The target is L-fuculose-phosphate aldolase from Pseudomonadota.

Target sequence: MKKYDGVNKAMLDRFATRPGRKPLLPELSEKAQVALMCRMLIKEGWDEHIAGHITYRLANGNILTNPWEVAWSELTASDIVTLDPKGKVIDSDWNVTPAIGLHLQLHAARPDVHVVIHNHPHWSGIWACMQKVPPVYDQASAYCGVDLPLYNEYEGTFEDESTSMSAVEALGDAKWALLANHGSLVVGKDLRQAHLRAITLEWRSKRAYQVETGGGGTPLNDAEVEKVAIADKNGFPFIWEAMARKELRLDPSIID

Starting nanobody, numbered sequentially along the chain: QVQLQESGGGLVQPGGSLRLSCAASGFLVSDYNMSWVRQAPGEGREWVSRIFADDGDTYYADSVKGRFTIARDNVKNTLYLLMDSLKSDDTAVYYCARFSYNRTTYKSKLYWGQGTQVTVSS

Predicted structure:
């Protein structure tokens, strides 16, 4: 048995599906899942006009990404672009952002990373501009642990030239980062983990800003965080499915 | 203080095997996610394999999956990379790495050893 089984069993049991429950979602293509991810995240504040890039590395090494020209709020599966492992577009006339290079480097360098998300979320963007990291004040902020690197492109090795790997090296094994005066980056082993990290980052950022503005509070300690942070590794399956189901019911054409 | 020292590299023919070792001091390898990273001449660094502290799960780059095995010995405080079926494309300097985060400065730092050269040549 893993060391977590006894400590977090009650948490894991809460994810169990009752027998006979119908599936929350129909079977979805991988392109539909990427489009749904963007639609869900825009609703959670991962929004700045047409900014933002998501990449999903498939088992065959190809990479799915959103097109540059299409806002996340209107994406459908047919809009999603396939790249080969070296980043060459293979099935679309859409453009891909010239900023895709960090995504490609992360996918190539980190075997645990199958999803990379970058955008300019409202609340985490504020913390990125303050060059501070939001404390964890509540349970919903704690699903992905405490440690959140702040990456400052203007102070360090990233301006130092290397076409290879300085940003990847600075991120190391990080699951997420604030990009100073810029935005946020999230990685994941799959779409569900990346989704949980993305929504948790923005929730944590919003809650901490509100608590700080209200005069401060007492952050959760490490033991309190650890009780719920198992969700980062194991996922929170209902939350991805429920939010994706909500988007499909609002606009069934996302899967087209 | 955190220190990592790699060893076990060398010259080997295609199809050969090697075991790399990374002796750690200043921390327990069981407490941290640990990685093997390689750098071929004129190329960037590639994360080859990772082992996670919490449950021992392992991940491998597609280029080495099925051929390489990451393992740790918590008694000796040592990380290993067992490399089988070596190819010329595996020629690189191999580094052992550990991630660190400073909650006061919000800075990330990777600790690297000096590396050990693996050369696969016919």
């Amino acid at each position: 048995m893993k060391k977590y089984d006894g400590v977090n069993k009650a948490m894991l049991d809460r994810f169990a599906t009752r027998p006979g429950r119908k599936p929350l979602l129909p079977e979805l293509s991988e392109k539909a899942q990427v489009a749904l991810m963007c639609r869900m995240l825009i609703k959670e504040g991962w929004d700045e006009h047409i900014a933002g890039h998501i990449t999903y590395r498939l088992a065959n090494g190809n990479i799915l990404t959103n097109p540059w020209e299409v806002a996340w709020s209107e994406l459908t599966a047919s809009d999603i672009v396939t790249l080969d492992p070296k980043g060459k577009v293979i099935d679309s006339d859409w453009n891909v952002t010239p900023a895709i290079g960090l995504h490609l480097q992360l996918h190539a360098a980190r075997p645990d990373v199958h999803v990379v998300i970058h955008n300019h979320p409202h609340w985490s963007g504020i913390w990125a501009c303050m060059q501070k990291v939001p404390p964890v004040y509540d349970q919903a902020s704690a699903y992905c642990g405490v440690d959140l690197p702040l990456y400052n492109e203007y102070e360090g090795t990233f301006e130092d030239e290397s076409t290879s790997m300085s940003a990847v090296e600075a991120l190391g094994d990080a699951k997420w980062a604030l990009l100073a005066n810029h935005g946020s980056l999230v990685v994941g082993k799959d779409l569900r983990q990346a989704h949980l990290r993305a929504i948790t980052l923005e929730w944590r950022s919003k809650r901490a800003y509100q608590v700080e503005t209200g005069g401060g509070g007492t952050p959760l300690n490490d033991a309190e965080v650890e009780k719920v942070a198992i969700a980062d590794k194991n996922g929170f399956p209902f939350i991805w499915e429920a939010m994706a189901r909500k988007e499909l019911r609002l606009d069934p054409s996302i899967i087209d | 203080q955190v220190q990592l020292q790699e060893s076990g590299g060398g010259l080997v023919q295609p199809g050969g095997s090697l075991r790399l070792s990374c002796a750690a001091s200043g921390f327990l390898v069981s407490d941290y996610n640990m990685s093997w990273v390689r750098q071929a001449p004129g190329e960037g660094r590639e994360w080859v394999s990772r082992i996670f502290a919490d449950d021992g799960d392992t991940y491998y780059a597609d280029s080495v999956k099925g051929r390489f095995t990451i393992a740790r010995d918590n008694v000796k405080n040592t990380l290993y990379l067992l490399m089988d079926s070596l190819k010329s494309d595996d020629t690189a300097v191999y580094y052992c790495a550990r991630f660190s985060y400073n909650r006061t400065t919000y800075k990330s730092k990777l600790y690297w050893g000096q590396g050990t050269q693996v050369t696969v040549s016919s």

Every structure and binding outcome here comes from computation rather than experiment.

## Candidate 1: N33→K/Y101→D

Q: Does N33→K/Y101→D make the starting nanobody less effective at binding?

A: Yes, it is predicted to be far less effective. Originally, N33 in CDR1 hydrogen-bonds to target D173, while Y101 in CDR3 lies against target D147, L148 and P149. Aspartate may be repelled by D147, but the variant has no reliable pose, and either mutation could be responsible.

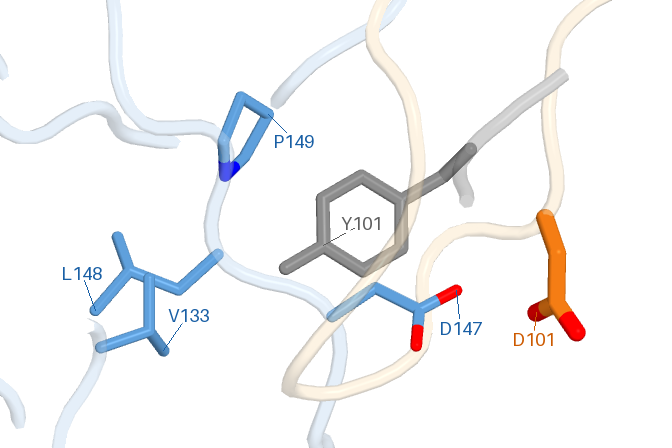
Y101→D overlaid on the earlier pose near target D147, L148 and P149, with the old side chain gray, the new one orange and target residues blue. Dashes in these pictures mark polar contacts in a single prediction; the description keeps to bonds found in a majority of the models.

## Candidate 2: R50→Y

Q: With R50→Y, does the binder become less sticky?

A: No, it is predicted to become stickier. In CDR2, R50 forms salt bridges with target D112 and D173 but sits near the positive target R110. Tyrosine instead rests against target R110 and P111 and hydrogen-bonds to the A109 backbone. Better packing and less repulsion plausibly outweigh the lost bridges. This becomes the best design so far.

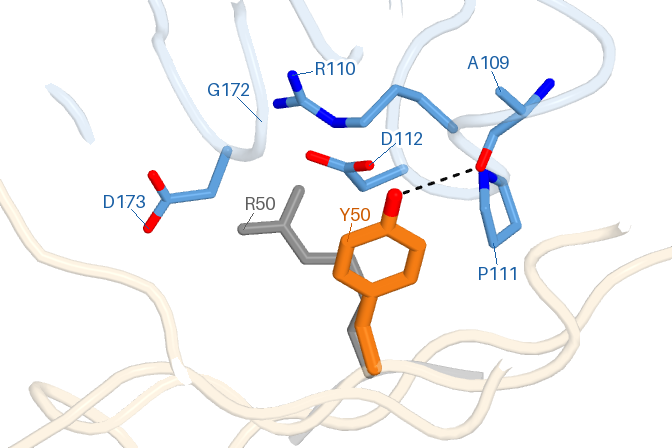
R50→Y among target A109, R110, P111, D112 and D173.

## Candidate 3: Y50→R/Y106→H

Q: What happens to binding with Y50→R/Y106→H?

A: Predicted binding is roughly unchanged. R50 regains its salt bridges and its like-charged neighbor. In CDR3, H106 keeps tyrosine's contact with target V133 and backbone bond to L150, but loses packing against K132 and L150. Histidine may offset the arginine's cost, though the contacts don't show how. Neither mutation is kept.

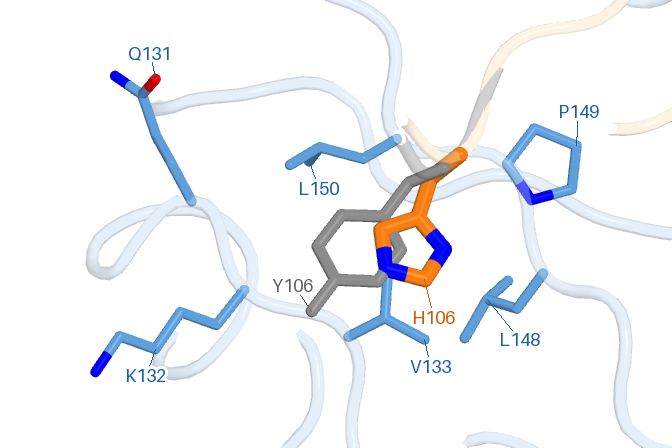
Y106→H beside target K132, V133 and L150.

## Candidate 4: N33→R/F52→K

Q: Should we expect N33→R/F52→K to leave binding intact, or change it?

A: Expect a large change for the worse. N33 normally bonds to target D173, and F52 in CDR2 leans on target D112. Positive replacements might seem to suit these acids, yet no dependable pose emerges. They may fit poorly or be repelled by target R110.

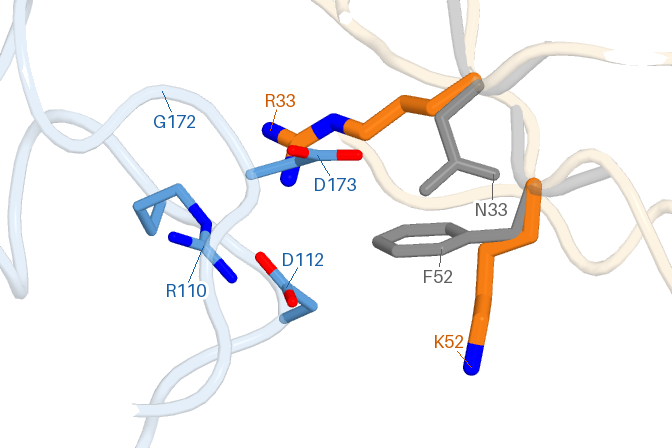
N33→R/F52→K overlaid on the earlier pose near target R110, D112 and D173.

## Candidate 5: F52→L/D57→N

Q: Does F52→L/D57→N reduce affinity?

A: Yes, it reduces predicted affinity. Leucine only grazes target D112, where phenylalanine rested, and binder Y50 loses its bond to target A109, although binder D54 gains contact with target K233. Position 57 in CDR2 makes no lasting contact either way, so the missing ring is the likelier cause.

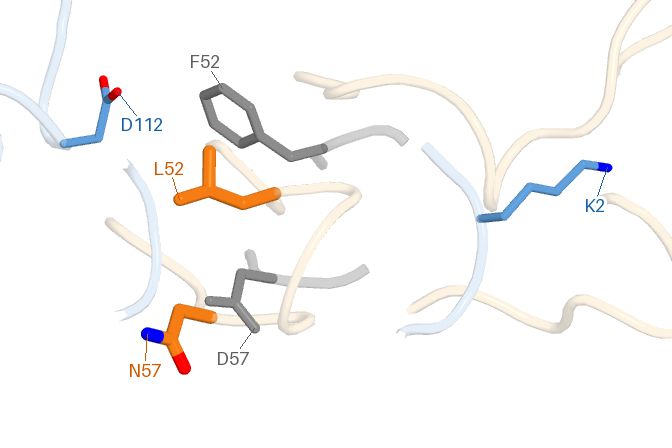
F52→L/D57→N with target K2 and D112.

## Candidate 6: F52→D/Y101→F

Q: What does F52→D/Y101→F do to the interaction?

A: It loosens the modelled interaction. D52 trades packing against target D112 for a salt bridge with K233. F101 keeps tyrosine's packing but, lacking the hydroxyl, loses its hydrogen bond to the target L148 backbone. Binder Y50 also exchanges target A109, R110 and P111 for D112 and D173. Either mutation could carry the cost.

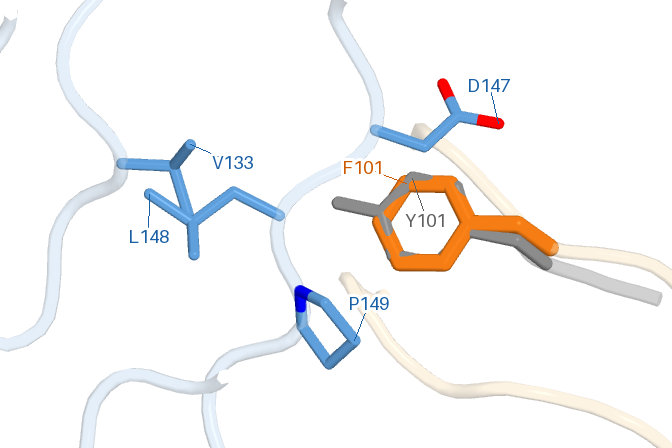
Y101→F against target D147, L148 and P149.

## Candidate 7: R103→E

Q: Does R103→E make the binder less effective?

A: Yes, far less effective in the prediction, with no trustworthy pose. R103 in CDR3 lies against target V146 and forms salt bridges with D147 and D222. Reversing its charge probably turns that attraction into repulsion.

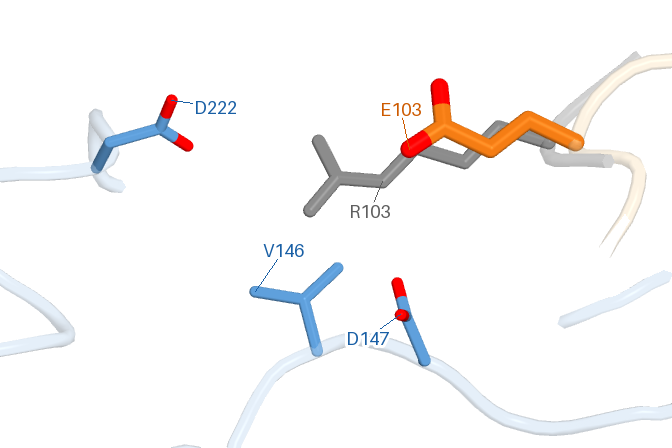
R103→E near target V146, D147 and D222.

## Candidate 8: Y101→I

Q: With Y101→I, does the binder become less sticky?

A: Yes, it is computed to be less sticky. Isoleucine still touches target D147 and P149 but loses the packing and hydrogen bond with L148, and binder R103 loses contact with target V146. Hydrophobic bulk alone seems a poor substitute for tyrosine's reach and hydroxyl.

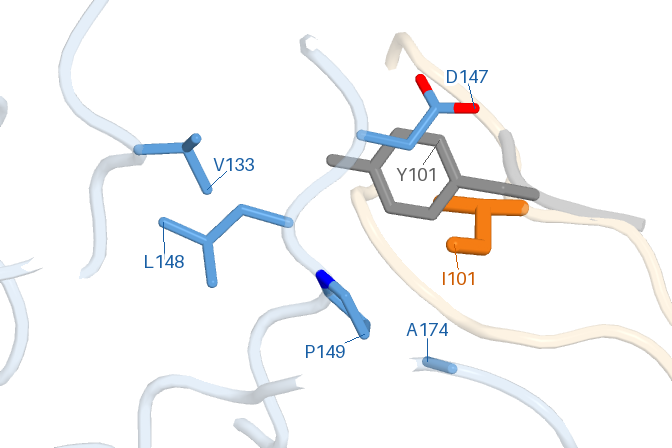
Y101→I beside target D147, L148 and P149.

## Candidate 9: F99→K

Q: What happens to binding if we go with F99→K?

A: Predicted binding gets much weaker. F99 in CDR3 covers target G172 and D173. Lysine keeps the D173 contact and bonds to the target L171 backbone but leaves G172, while binder Y50 loses its bond to target A109. New salt bridges elsewhere don't compensate. A flat ring probably suits the exposed backbone at glycine better than a flexible, charged chain.

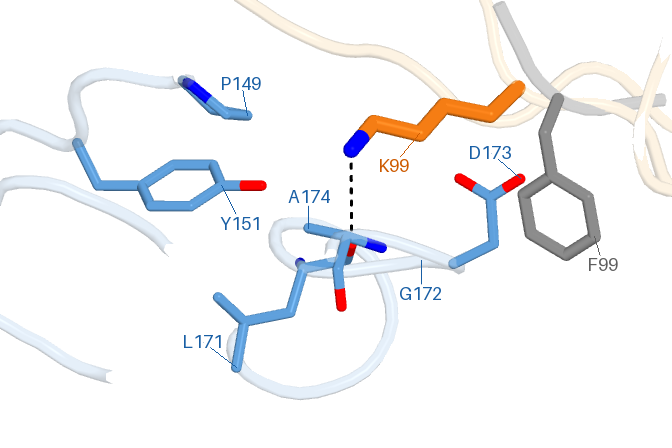
F99→K near target L171, G172 and D173.

## Candidate 10: N33→G

Q: Should we expect N33→G to preserve binding, or change it?

A: Expect it to become much worse. Glycine has no side chain to replace asparagine's hydrogen bond and scarcely reaches target D173. Binder Y50 gains contact with D173 but loses its bond to target A109. The missing polar contact, perhaps with added loop flexibility, is the likely cause.

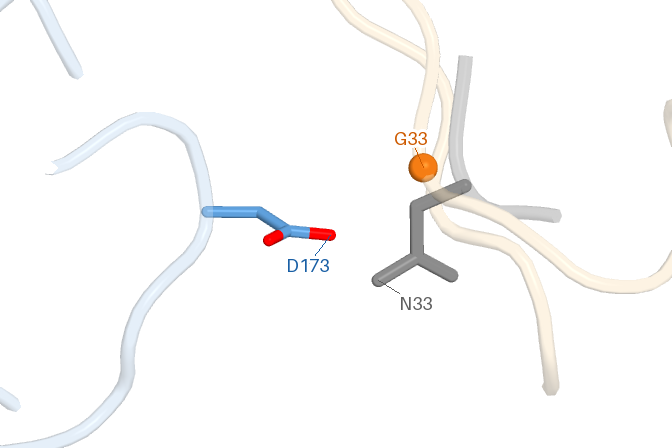
N33→G beside target D173.

## Candidate 11: Y50→E

Q: Does Y50→E reduce affinity?

A: Yes, predicted affinity falls sharply. Tyrosine's contacts with target A109, R110 and P111 vanish, glutamate sits near the negative target D112, and the pose shifts. Arginine and glutamate each meet a like charge here, which may explain why neutral tyrosine does better.

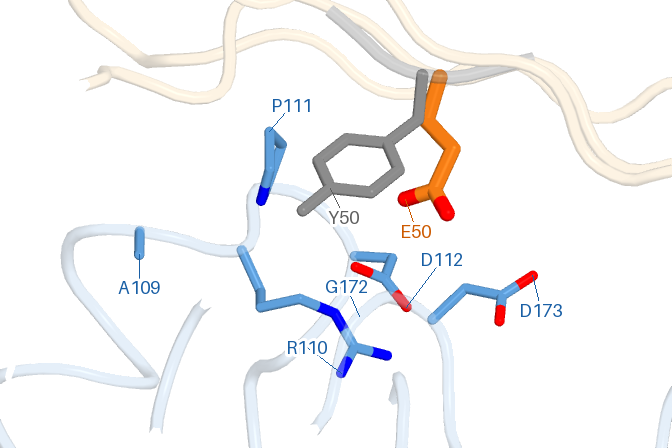
Y50→E among target A109, R110, P111 and D112.

## Candidate 12: Y59→I/R103→K

Q: What does Y59→I/R103→K do to the interaction?

A: It greatly loosens the computed interaction. I59 in CDR2 retains tyrosine's contacts with target P111 and D112. K103 bridges to target D147 but gives up D222 and V146. Binder Y50, F52 and Y106 also lose contacts, while W47 and D57 gain some. Lysine's shorter reach may matter, though its effect isn't isolated.

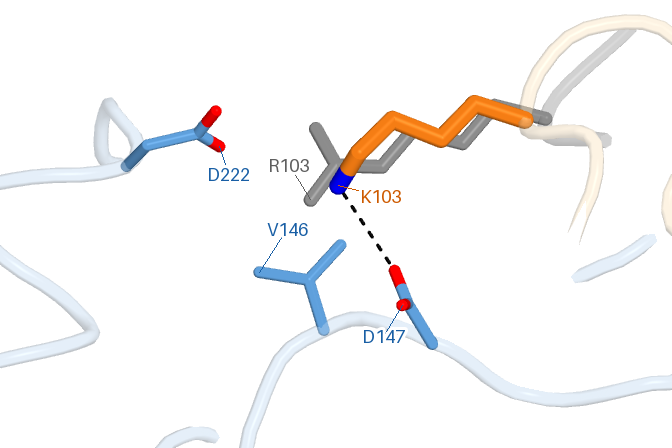
R103→K near target V146, D147 and D222.

## Candidate 13: Y50→R/R103→K

Q: Does Y50→R/R103→K make the binder less effective?

A: Yes, it is predicted to be far less effective. R50 again pairs with target D112 and D173 beside the positive R110. K103 keeps the bridges to target D147 and D222 but loses V146. Since Y50→R is tolerated in candidate 3, suspicion falls on lysine: charge alone may not replace arginine's broad, flat tip.

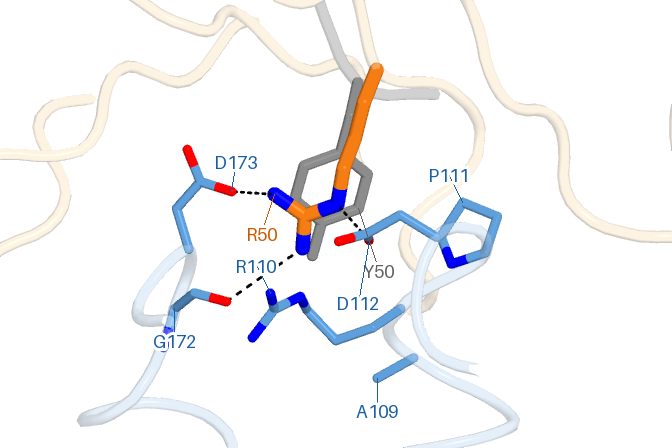
Y50→R among target R110, D112 and D173.

## Candidate 14: F99→Y/Y106→H

Q: With F99→Y/Y106→H, does the binder become less sticky?

A: No, it is modelled as stickier. Y99 preserves the ring contact with target G172 and D173. H106 keeps target V133 and the backbone bond to L150 with less packing than tyrosine, and binder Y50 loses its bond to target A109. These contacts don't explain the gain. Both mutations join Y50 in the best design so far.

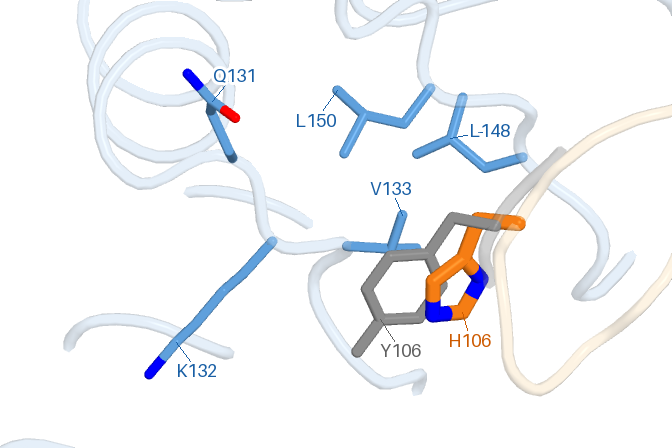
Y106→H near target K132, V133 and L150.

## Candidate 15: V29→F/S108→T

Q: What happens to binding with V29→F/S108→T?

A: Predicted binding improves. In CDR3, S108 only brushes the target, whereas T108 nestles against target P149 and hydrogen-bonds to the backbones of E169 and A170. Its extra methyl may help orient the hydroxyl. Binder Y50 also gains contact with target D173. Position 29 in CDR1 has no persistent contact before or after, but could act indirectly. Both mutations carry forward.

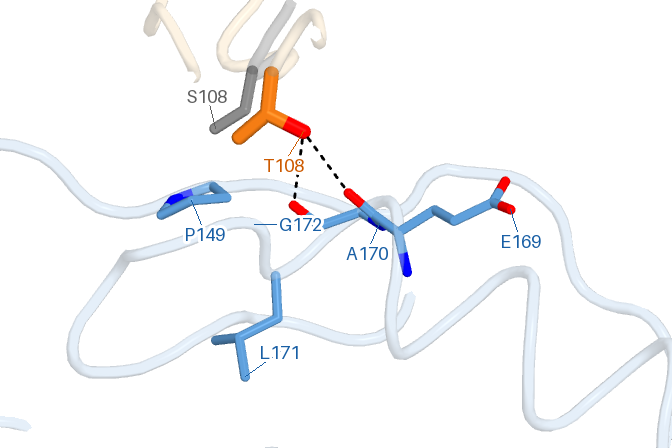
S108→T beside target P149, E169 and A170.

## Candidate 16: R103→K/H106→K

Q: Should we expect R103→K/H106→K to leave binding intact, or change it?

A: Expect a change for the worse. K106 preserves histidine's contacts with target V133 and L150, while K103 holds target D147 but loses V146 and D222. Position 103 is the likelier cause, and neither mutation is kept.

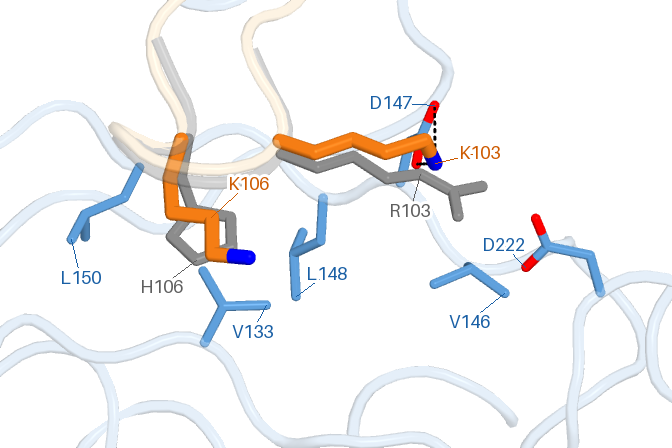
R103→K/H106→K with target V133, V146, D147, L150 and D222.

## What this target wants

The overall best is candidate 15, which carries V29→F/R50→Y/F99→Y/Y106→H/S108→T and is predicted to bind far better than the start.

Final sequence: QVQLQESGGGLVQPGGSLRLSCAASGFLFSDYNMSWVRQAPGEGREWVSYIFADDGDTYYADSVKGRFTIARDNVKNTLYLLMDSLKSDDTAVYYCARYSYNRTTHKTKLYWGQGTQVTVSS

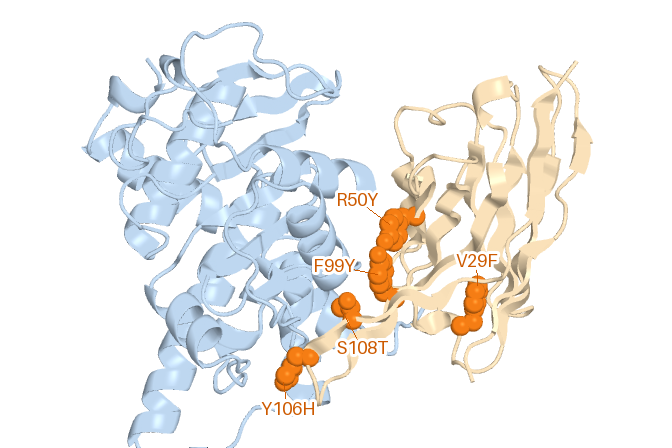
The final complex, with the target pale blue, the binder pale orange and side chains that differ from the start as orange spheres.

In CDR3, the predictions favor an aromatic ring at 99 over target G172 and D173, tyrosine at 101 to reach the target L148 backbone, and arginine at 103 for target D147 and D222. Position 106 bonds through its backbone and seems more tolerant. Threonine at 108 appears useful for engaging the backbone of target E169 and A170, though it is never tested alone.

In the other loops, they favor asparagine at 33 for target D173, neutral tyrosine at 50 amid the mixed charges around target R110, and probably phenylalanine at 52 against target D112.

They argue against charged residues at binder positions 50 and 99, removing the side chain at 33, and replacing Y101 or R103. Even conservative lysine at 103 appears only in candidates with weaker predicted binding.